Designing a minibinder against a Eubacteriales DUF4406 domain-containing protein

This site on the DUF4406 domain-containing protein from Eubacteriales mixes exposed hydrophobic side chains with arginines and acidic residues, spread over helices, strands and loops. A binder has to cover the nonpolar surface without stranding those charges away from water or a partner. All structures and binding outcomes here are predictions from modeled complexes, not measurements.

Target sequence: MTQTKGVVYLAGPISSNLDGYQREFSIARELVRGAGYTTVDSTFLPLGLKENDYMRISLAVLEAADTVVALKGWTHSQGAQIEWAYAQRTGKRRLTLAQFCEENNILNAPEDTEVGKREKAG

Starting binder, 75 residues in four helices: SDDLLEVYRFLSEEGNPELVSAFEFFLRDEKDDDGLSRETAEKILRGMRAQFKENGVDPELAEKIVAAVKKEFFQ

Co-folded model of the target and the binder:
Amino acid sequence: MTQTKGVVYLAGPISSNLDGYQREFSIARELVRGAGYTTVDSTFLPLGLKENDYMRISLAVLEAADTVVALKGWTHSQGAQIEWAYAQRTGKRRLTLAQFCEENNILNAPEDTEVGKREKAG
Amino acid sequence: SDDLLEVYRFLSEEGNPELVSAFEFFLRDEKDDDGLSRETAEKILRGMRAQFKENGVDPELAEKIVAAVKKEFFQ
């Protein structure tokens, strides 16, 4: 059995980035899995679900994680913000993707990371 | 649960009424018992298992998550 460093839930915009969210989540998965973590997220859900069904299912997935990593644009996504607040209240670690990359010595993080504002992310 | 009530309180204290409204909306609807259709639920489970397998999620963890998600299908 392969051990990982932990389980990371990826939180990021979907409905406000329909043309690009799959790529953004794929990039994040590669970075986080490459650092030795298991990743889970809600991108398996079909588009068009009722918002309450989407949110309840997403929170059930998030519950299994010990860490939330927030992707680019998460501060403009209501779903990602609720997931972040849930993680805070339930004692899970919270990092932006930029902070995750810094912690794990990943030097090729996306250009629009919040490196200069990382003290606000946690 | 108590955790969800605390998230609601936190969002209210941050002064973000749109998130408070979205959170309340996300949690209502249990009164009508209109769960997901069987077809939609099966599609979600297939997609979830496929993604977890593709991403190397431990099979035991994957099935634990599947069980948790199934509870949301039925209210």

Every swap is in the binder. Each variant is compared with the working design, the best so far, which is initially the starting binder.

1. Leu4 to Val, Glu6 to Gly, Leu19 to Arg and Leu36 to Tyr are expected to reduce affinity sharply. Gly6 loses the salt bridge to target Arg89, Arg19 gives up leucine's contacts with target Gln78 and Gln81, and the binder shifts. New hydrogen bonds from Tyr36 apparently cannot compensate.

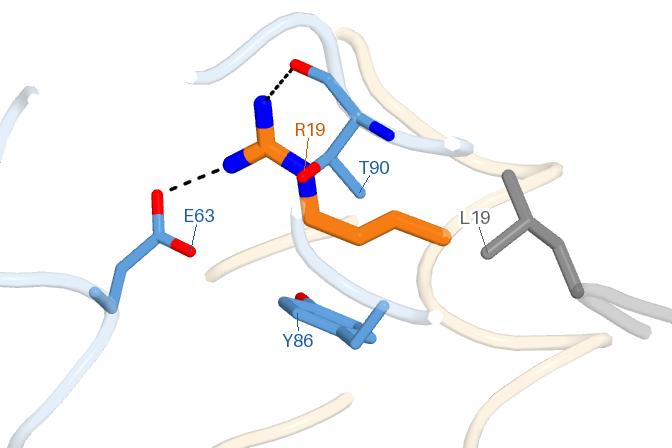
Leu19 to Arg, with the old binder laid onto the new pose, showing the old side chain in gray, the new in orange, and target Glu63, Tyr86 and Thr90 in blue. Each close-up shows one of several predicted models, with close polar atoms joined by dashes; the text counts only contacts that most of the models share.

2. Phe26 to Met with Asn55 to Tyr leaves predicted affinity about the same. Met26, in helix 2, still meets target Met55, trading target Glu51 and Ile82 for Leu59. Tyr55 adds a hydrogen bond to target Arg29, with no net benefit for the pair.

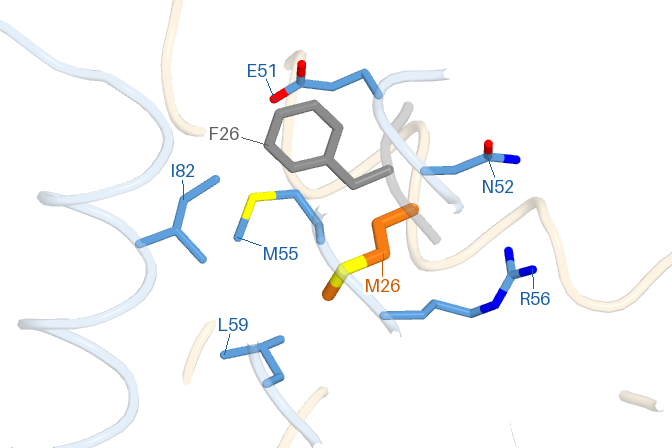
Phe26 to Met, with target Glu51, Met55, Leu59 and Ile82.

3. With Thr40 to Tyr and Ile44 to Leu, the binder is predicted to bind far more weakly, and no reliable pose emerges. Ile44, in helix 3, normally nestles against target Phe44, Leu45, Pro46 and Leu49. That loop may reject either leucine's different branching or the bulky tyrosine nearby.

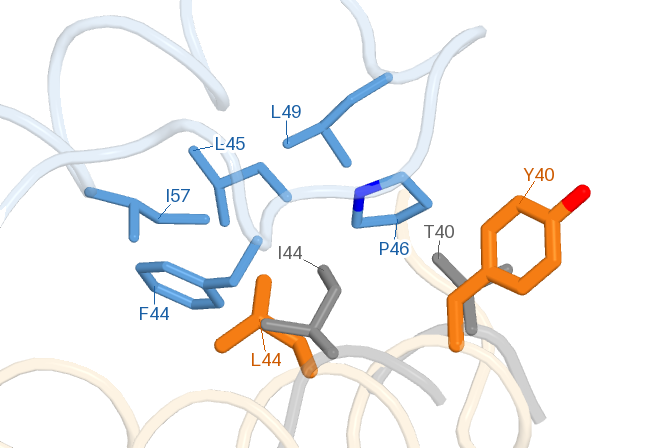
Ile44 to Leu and Thr40 to Tyr, with target Phe44, Leu45, Pro46 and Leu49.

4. Glu30 to Lys plus Asn55 to Tyr is expected to leave affinity essentially unchanged. Lys30 reaches target Arg56, a like charge, and Tyr55 again hydrogen-bonds to target Arg29. That bond may do little more than replace bonds to water.

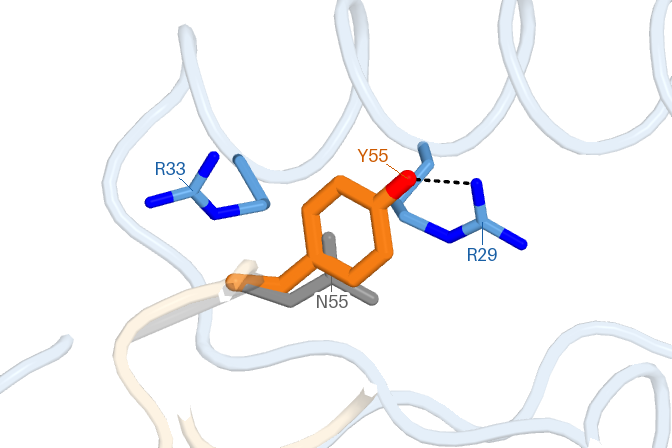
Asn55 to Tyr, with target Arg29 and Arg33.

5. The variant with Glu30 to Lys and Gln51 to His is predicted to bind about as tightly. His51 loses the hydrogen bond to target Thr43 but keeps the one to target Asp41 and still lies against target Phe44, which seems sufficient. Lys30 only grazes the target.

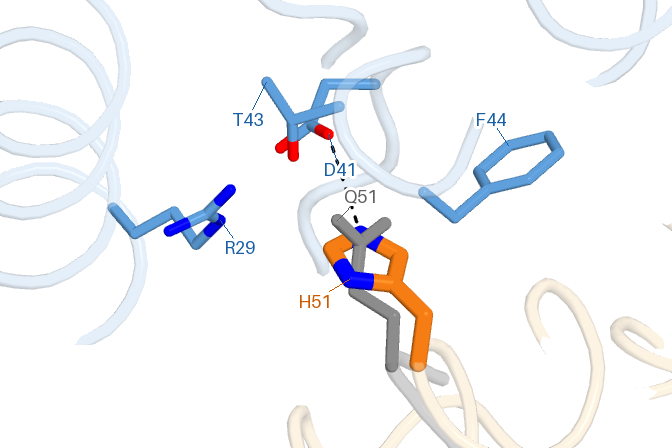
Gln51 to His, with target Asp41, Thr43 and Phe44.

6. Phe10 to Val, Phe26 to Tyr, Asp34 to Ala and Lys43 to Ser make little difference to predicted affinity. Tyr26 preserves the ring's packing and adds a hydrogen bond to target Glu51, while Val10 meets target Arg89 instead of Ala85 and Gln88. The other two positions had little contact to lose.

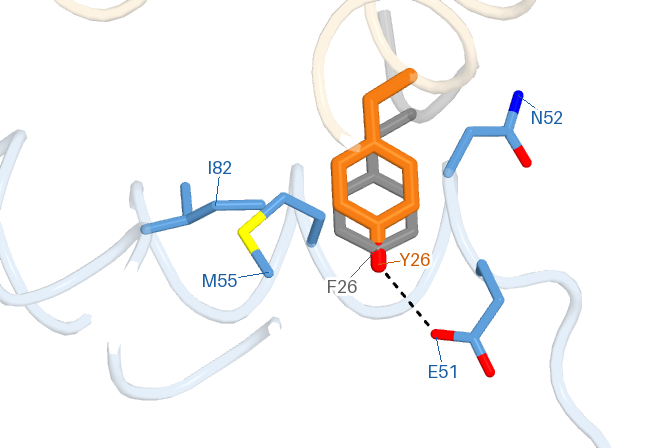
Phe26 to Tyr, with target Glu51, Met55 and Ile82.

7. Phe26 to Gly and Arg28 to Thr are expected to reduce affinity greatly. Glycine removes the ring covering target Met55 and Ile82, and position 28 loses a backbone hydrogen bond with target Asn52. Since methionine and tyrosine are tolerated at 26, lost bulk is a plausible cause, and glycine may also loosen the helix.

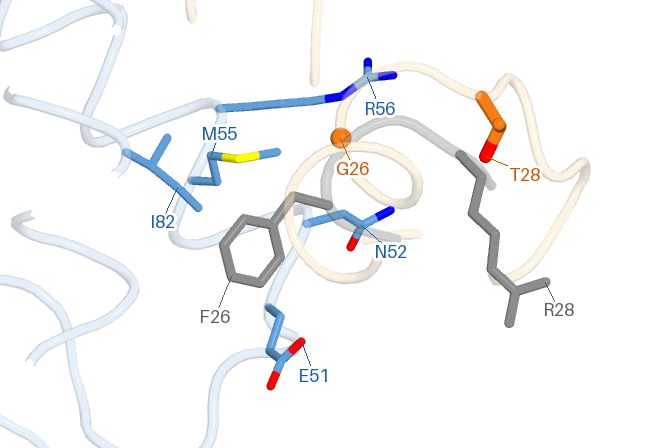
Phe26 to Gly and Arg28 to Thr, with target Asn52, Met55 and Ile82.

8. Given Glu18 to Gly, Phe23 to Ile, Ile44 to Phe and Ala68 to Leu, the binder is predicted to bind much more weakly. It cannot be placed with confidence, so there are no new contacts to interpret. A ring at 44 could crowd the target loop that isoleucine fits.

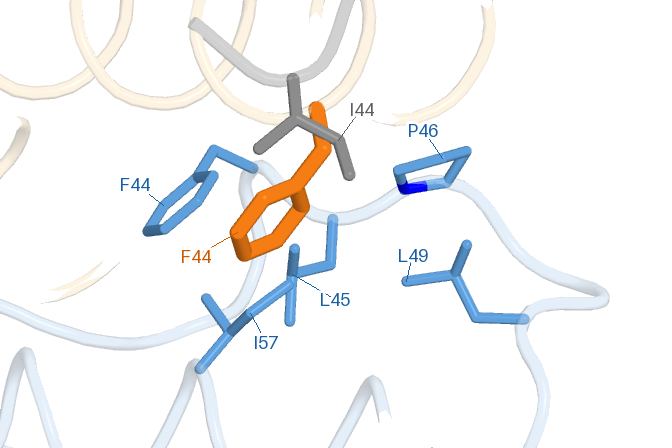
Ile44 to Phe, overlaid on the working design's pose, with target Phe44, Leu45, Pro46 and Leu49.

9. Glu6 to Tyr and Phe10 to His leave expected affinity roughly level. Tyr6 rests against target Arg89 in place of the salt bridge, and His10 only brushes target Ala85 and Gln88. Binder Asp3 now pairs with that arginine, perhaps making up the difference.

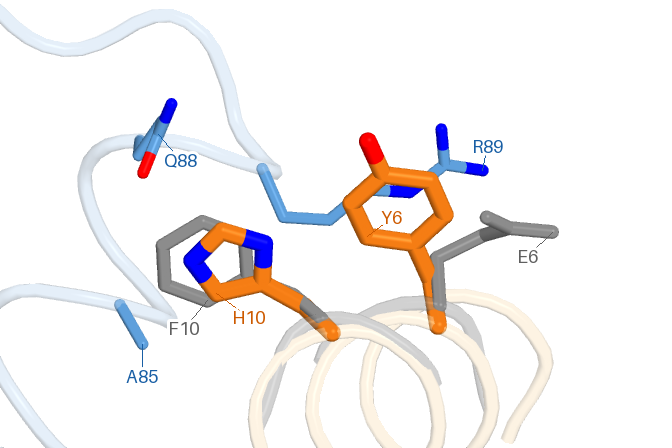
Phe10 to His and Glu6 to Tyr, with target Ala85, Gln88 and Arg89.

10. Pro17 to Glu, Phe23 to Val, Glu30 to Lys and Leu36 to Ile are expected to enhance affinity. Val23 and Ile36 keep their target partners, Ile82 and Asp53, while Glu17 and Lys30 make little or no contact. Elsewhere, binder Leu4 reaches target Met55 and binder Phe26 gains a backbone hydrogen bond with target Asn52. This suggests better seating, though no single swap can be credited. All four enter the working design.

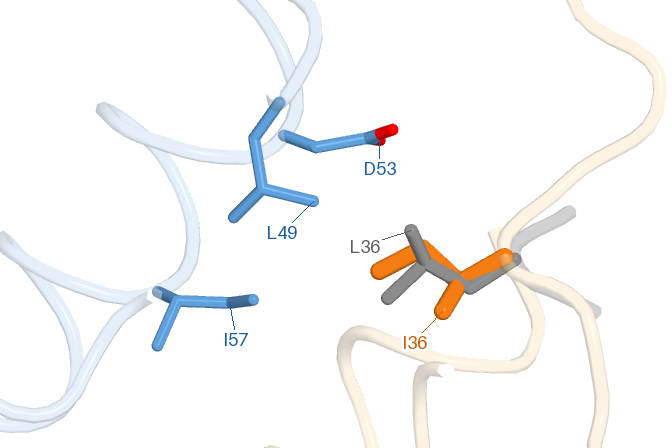
Leu36 to Ile, with target Leu49, Asp53 and Ile57.

11. Leu4 to Val, Leu19 to Ile, Asp32 to Pro and Asp33 to Gln give a variant predicted to bind far more weakly, with no dependable pose. In the working design, Leu4 touches target Met55 and Leu59, and Asp33 forms a salt bridge with target Lys50. Shortening one and neutralizing the other may undo both, and proline could distort the end of helix 2.

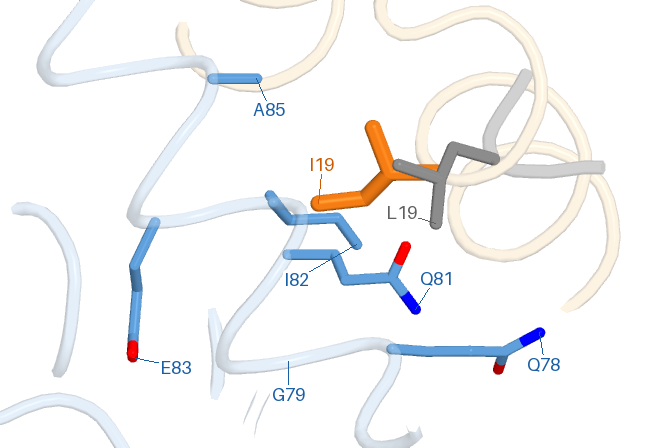
Leu19 to Ile, overlaid on the working design's pose, with target Gln78, Gln81 and Ile82.

12. Val7 to Phe, Ile44 to Val, Met48 to Ala and Ile65 to Tyr are expected to reduce affinity severely, and the pose becomes uncertain. Two side chains covering target Phe44 shrink, while those facing target Tyr86, Val61 and Ala64 grow. Gaps and clashes could both result.

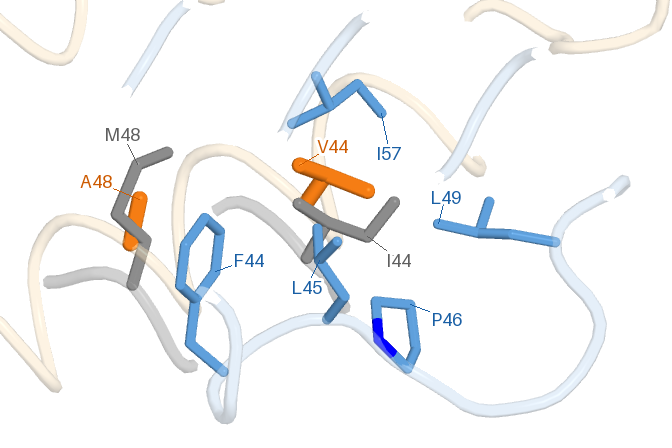
Ile44 to Val and Met48 to Ala, with target Phe44, Leu45 and Pro46.

13. With Phe10 to Met and Ile36 to Glu, the design is predicted to bind much more weakly. Met10 retains target Ala85 and Gln88, but Glu36 loses contact with target Asp53. Repulsion between the two acids is the likelier explanation, as position 10 tolerates other replacements.

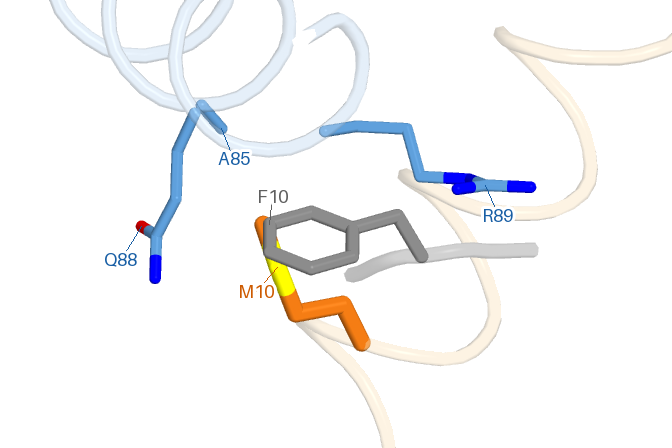
Phe10 to Met, with target Ala85, Gln88 and Arg89.

14. Asp29 to Val and Glu72 to Ser are expected to reduce affinity. Val29 settles against target Asn52. Ser72, in helix 4, keeps a backbone hydrogen bond with target Arg56 but gives up glutamate's salt bridge and packing there, probably the costlier change.

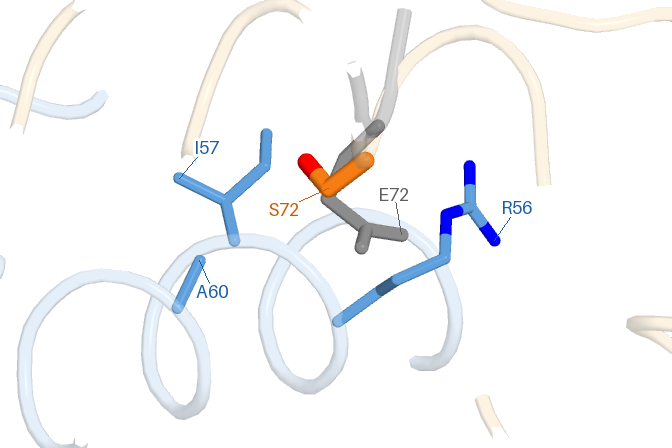
Glu72 to Ser, with target Arg56, Ile57 and Ala60.

15. After Lys43 to Ile, Leu61 to Val, Val69 to Ala and Glu72 to Asp, the binder is predicted to bind far more weakly. The three shortened helix 4 side chains lose target Val7, Ile57 and Arg56, respectively. Aspartate keeps the charge but apparently lacks the reach.

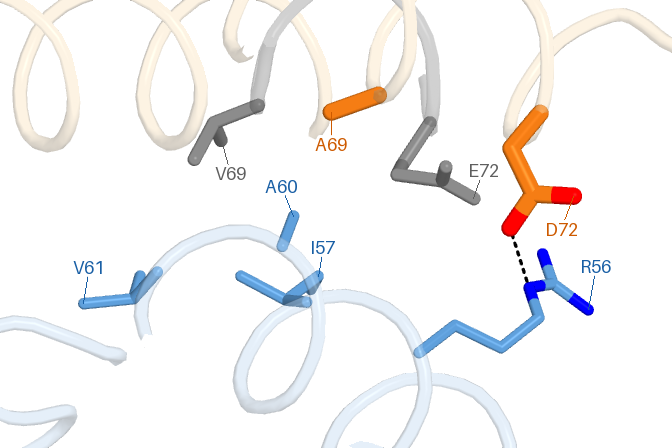
Glu72 to Asp and Val69 to Ala, with target Arg56 and Ile57.

16. Asp3 to Tyr with Gly47 to Ser is expected to enhance affinity. Tyr3, in helix 1, removes a negative charge beside target Glu63 and lies across target Leu59, Ala60, Glu63 and Tyr86. Ser47 presses against target Phe44, which glycine hardly reached. Charge relief and fuller packing may both help, and both swaps are kept.

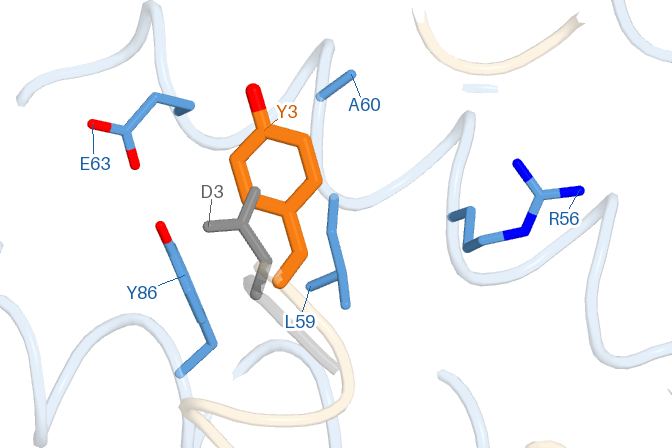
Asp3 to Tyr, with target Leu59, Ala60, Glu63 and Tyr86.

Variant 16 is the best overall and is predicted to bind far more tightly than the starting binder. It carries Asp3 to Tyr, Pro17 to Glu, Phe23 to Val, Glu30 to Lys, Leu36 to Ile and Gly47 to Ser.

Final sequence: SDYLLEVYRFLSEEGNEELVSAVEFFLRDKKDDDGISRETAEKILRSMRAQFKENGVDPELAEKIVAAVKKEFFQ

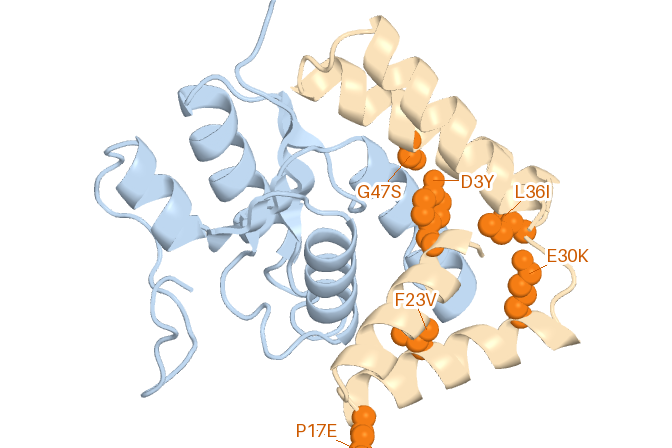
The final complex, with the target pale blue, the binder pale orange and side chains that differ from the start as orange spheres.

The predictions favor broad, closely fitted nonpolar coverage: binder Ile44 and Met48 on the target's Phe44 loop, a large side chain at binder 26 over target Met55, and binder Leu61, Ile65 and Val69 along helix 4. Near the charges, they favor a neutral aromatic at binder 3 beside target Glu63, an aliphatic residue at binder 36 beside target Asp53, and glutamate at binder 72 to reach target Arg56. Binder positions 10, 51 and 55 allow some variety. Because the swaps come in groups, the warnings are inferences: avoid reshaping Ile44, putting glycine at 26 or an acid at 36, and shortening Leu4 or the contacting side chains of helix 4.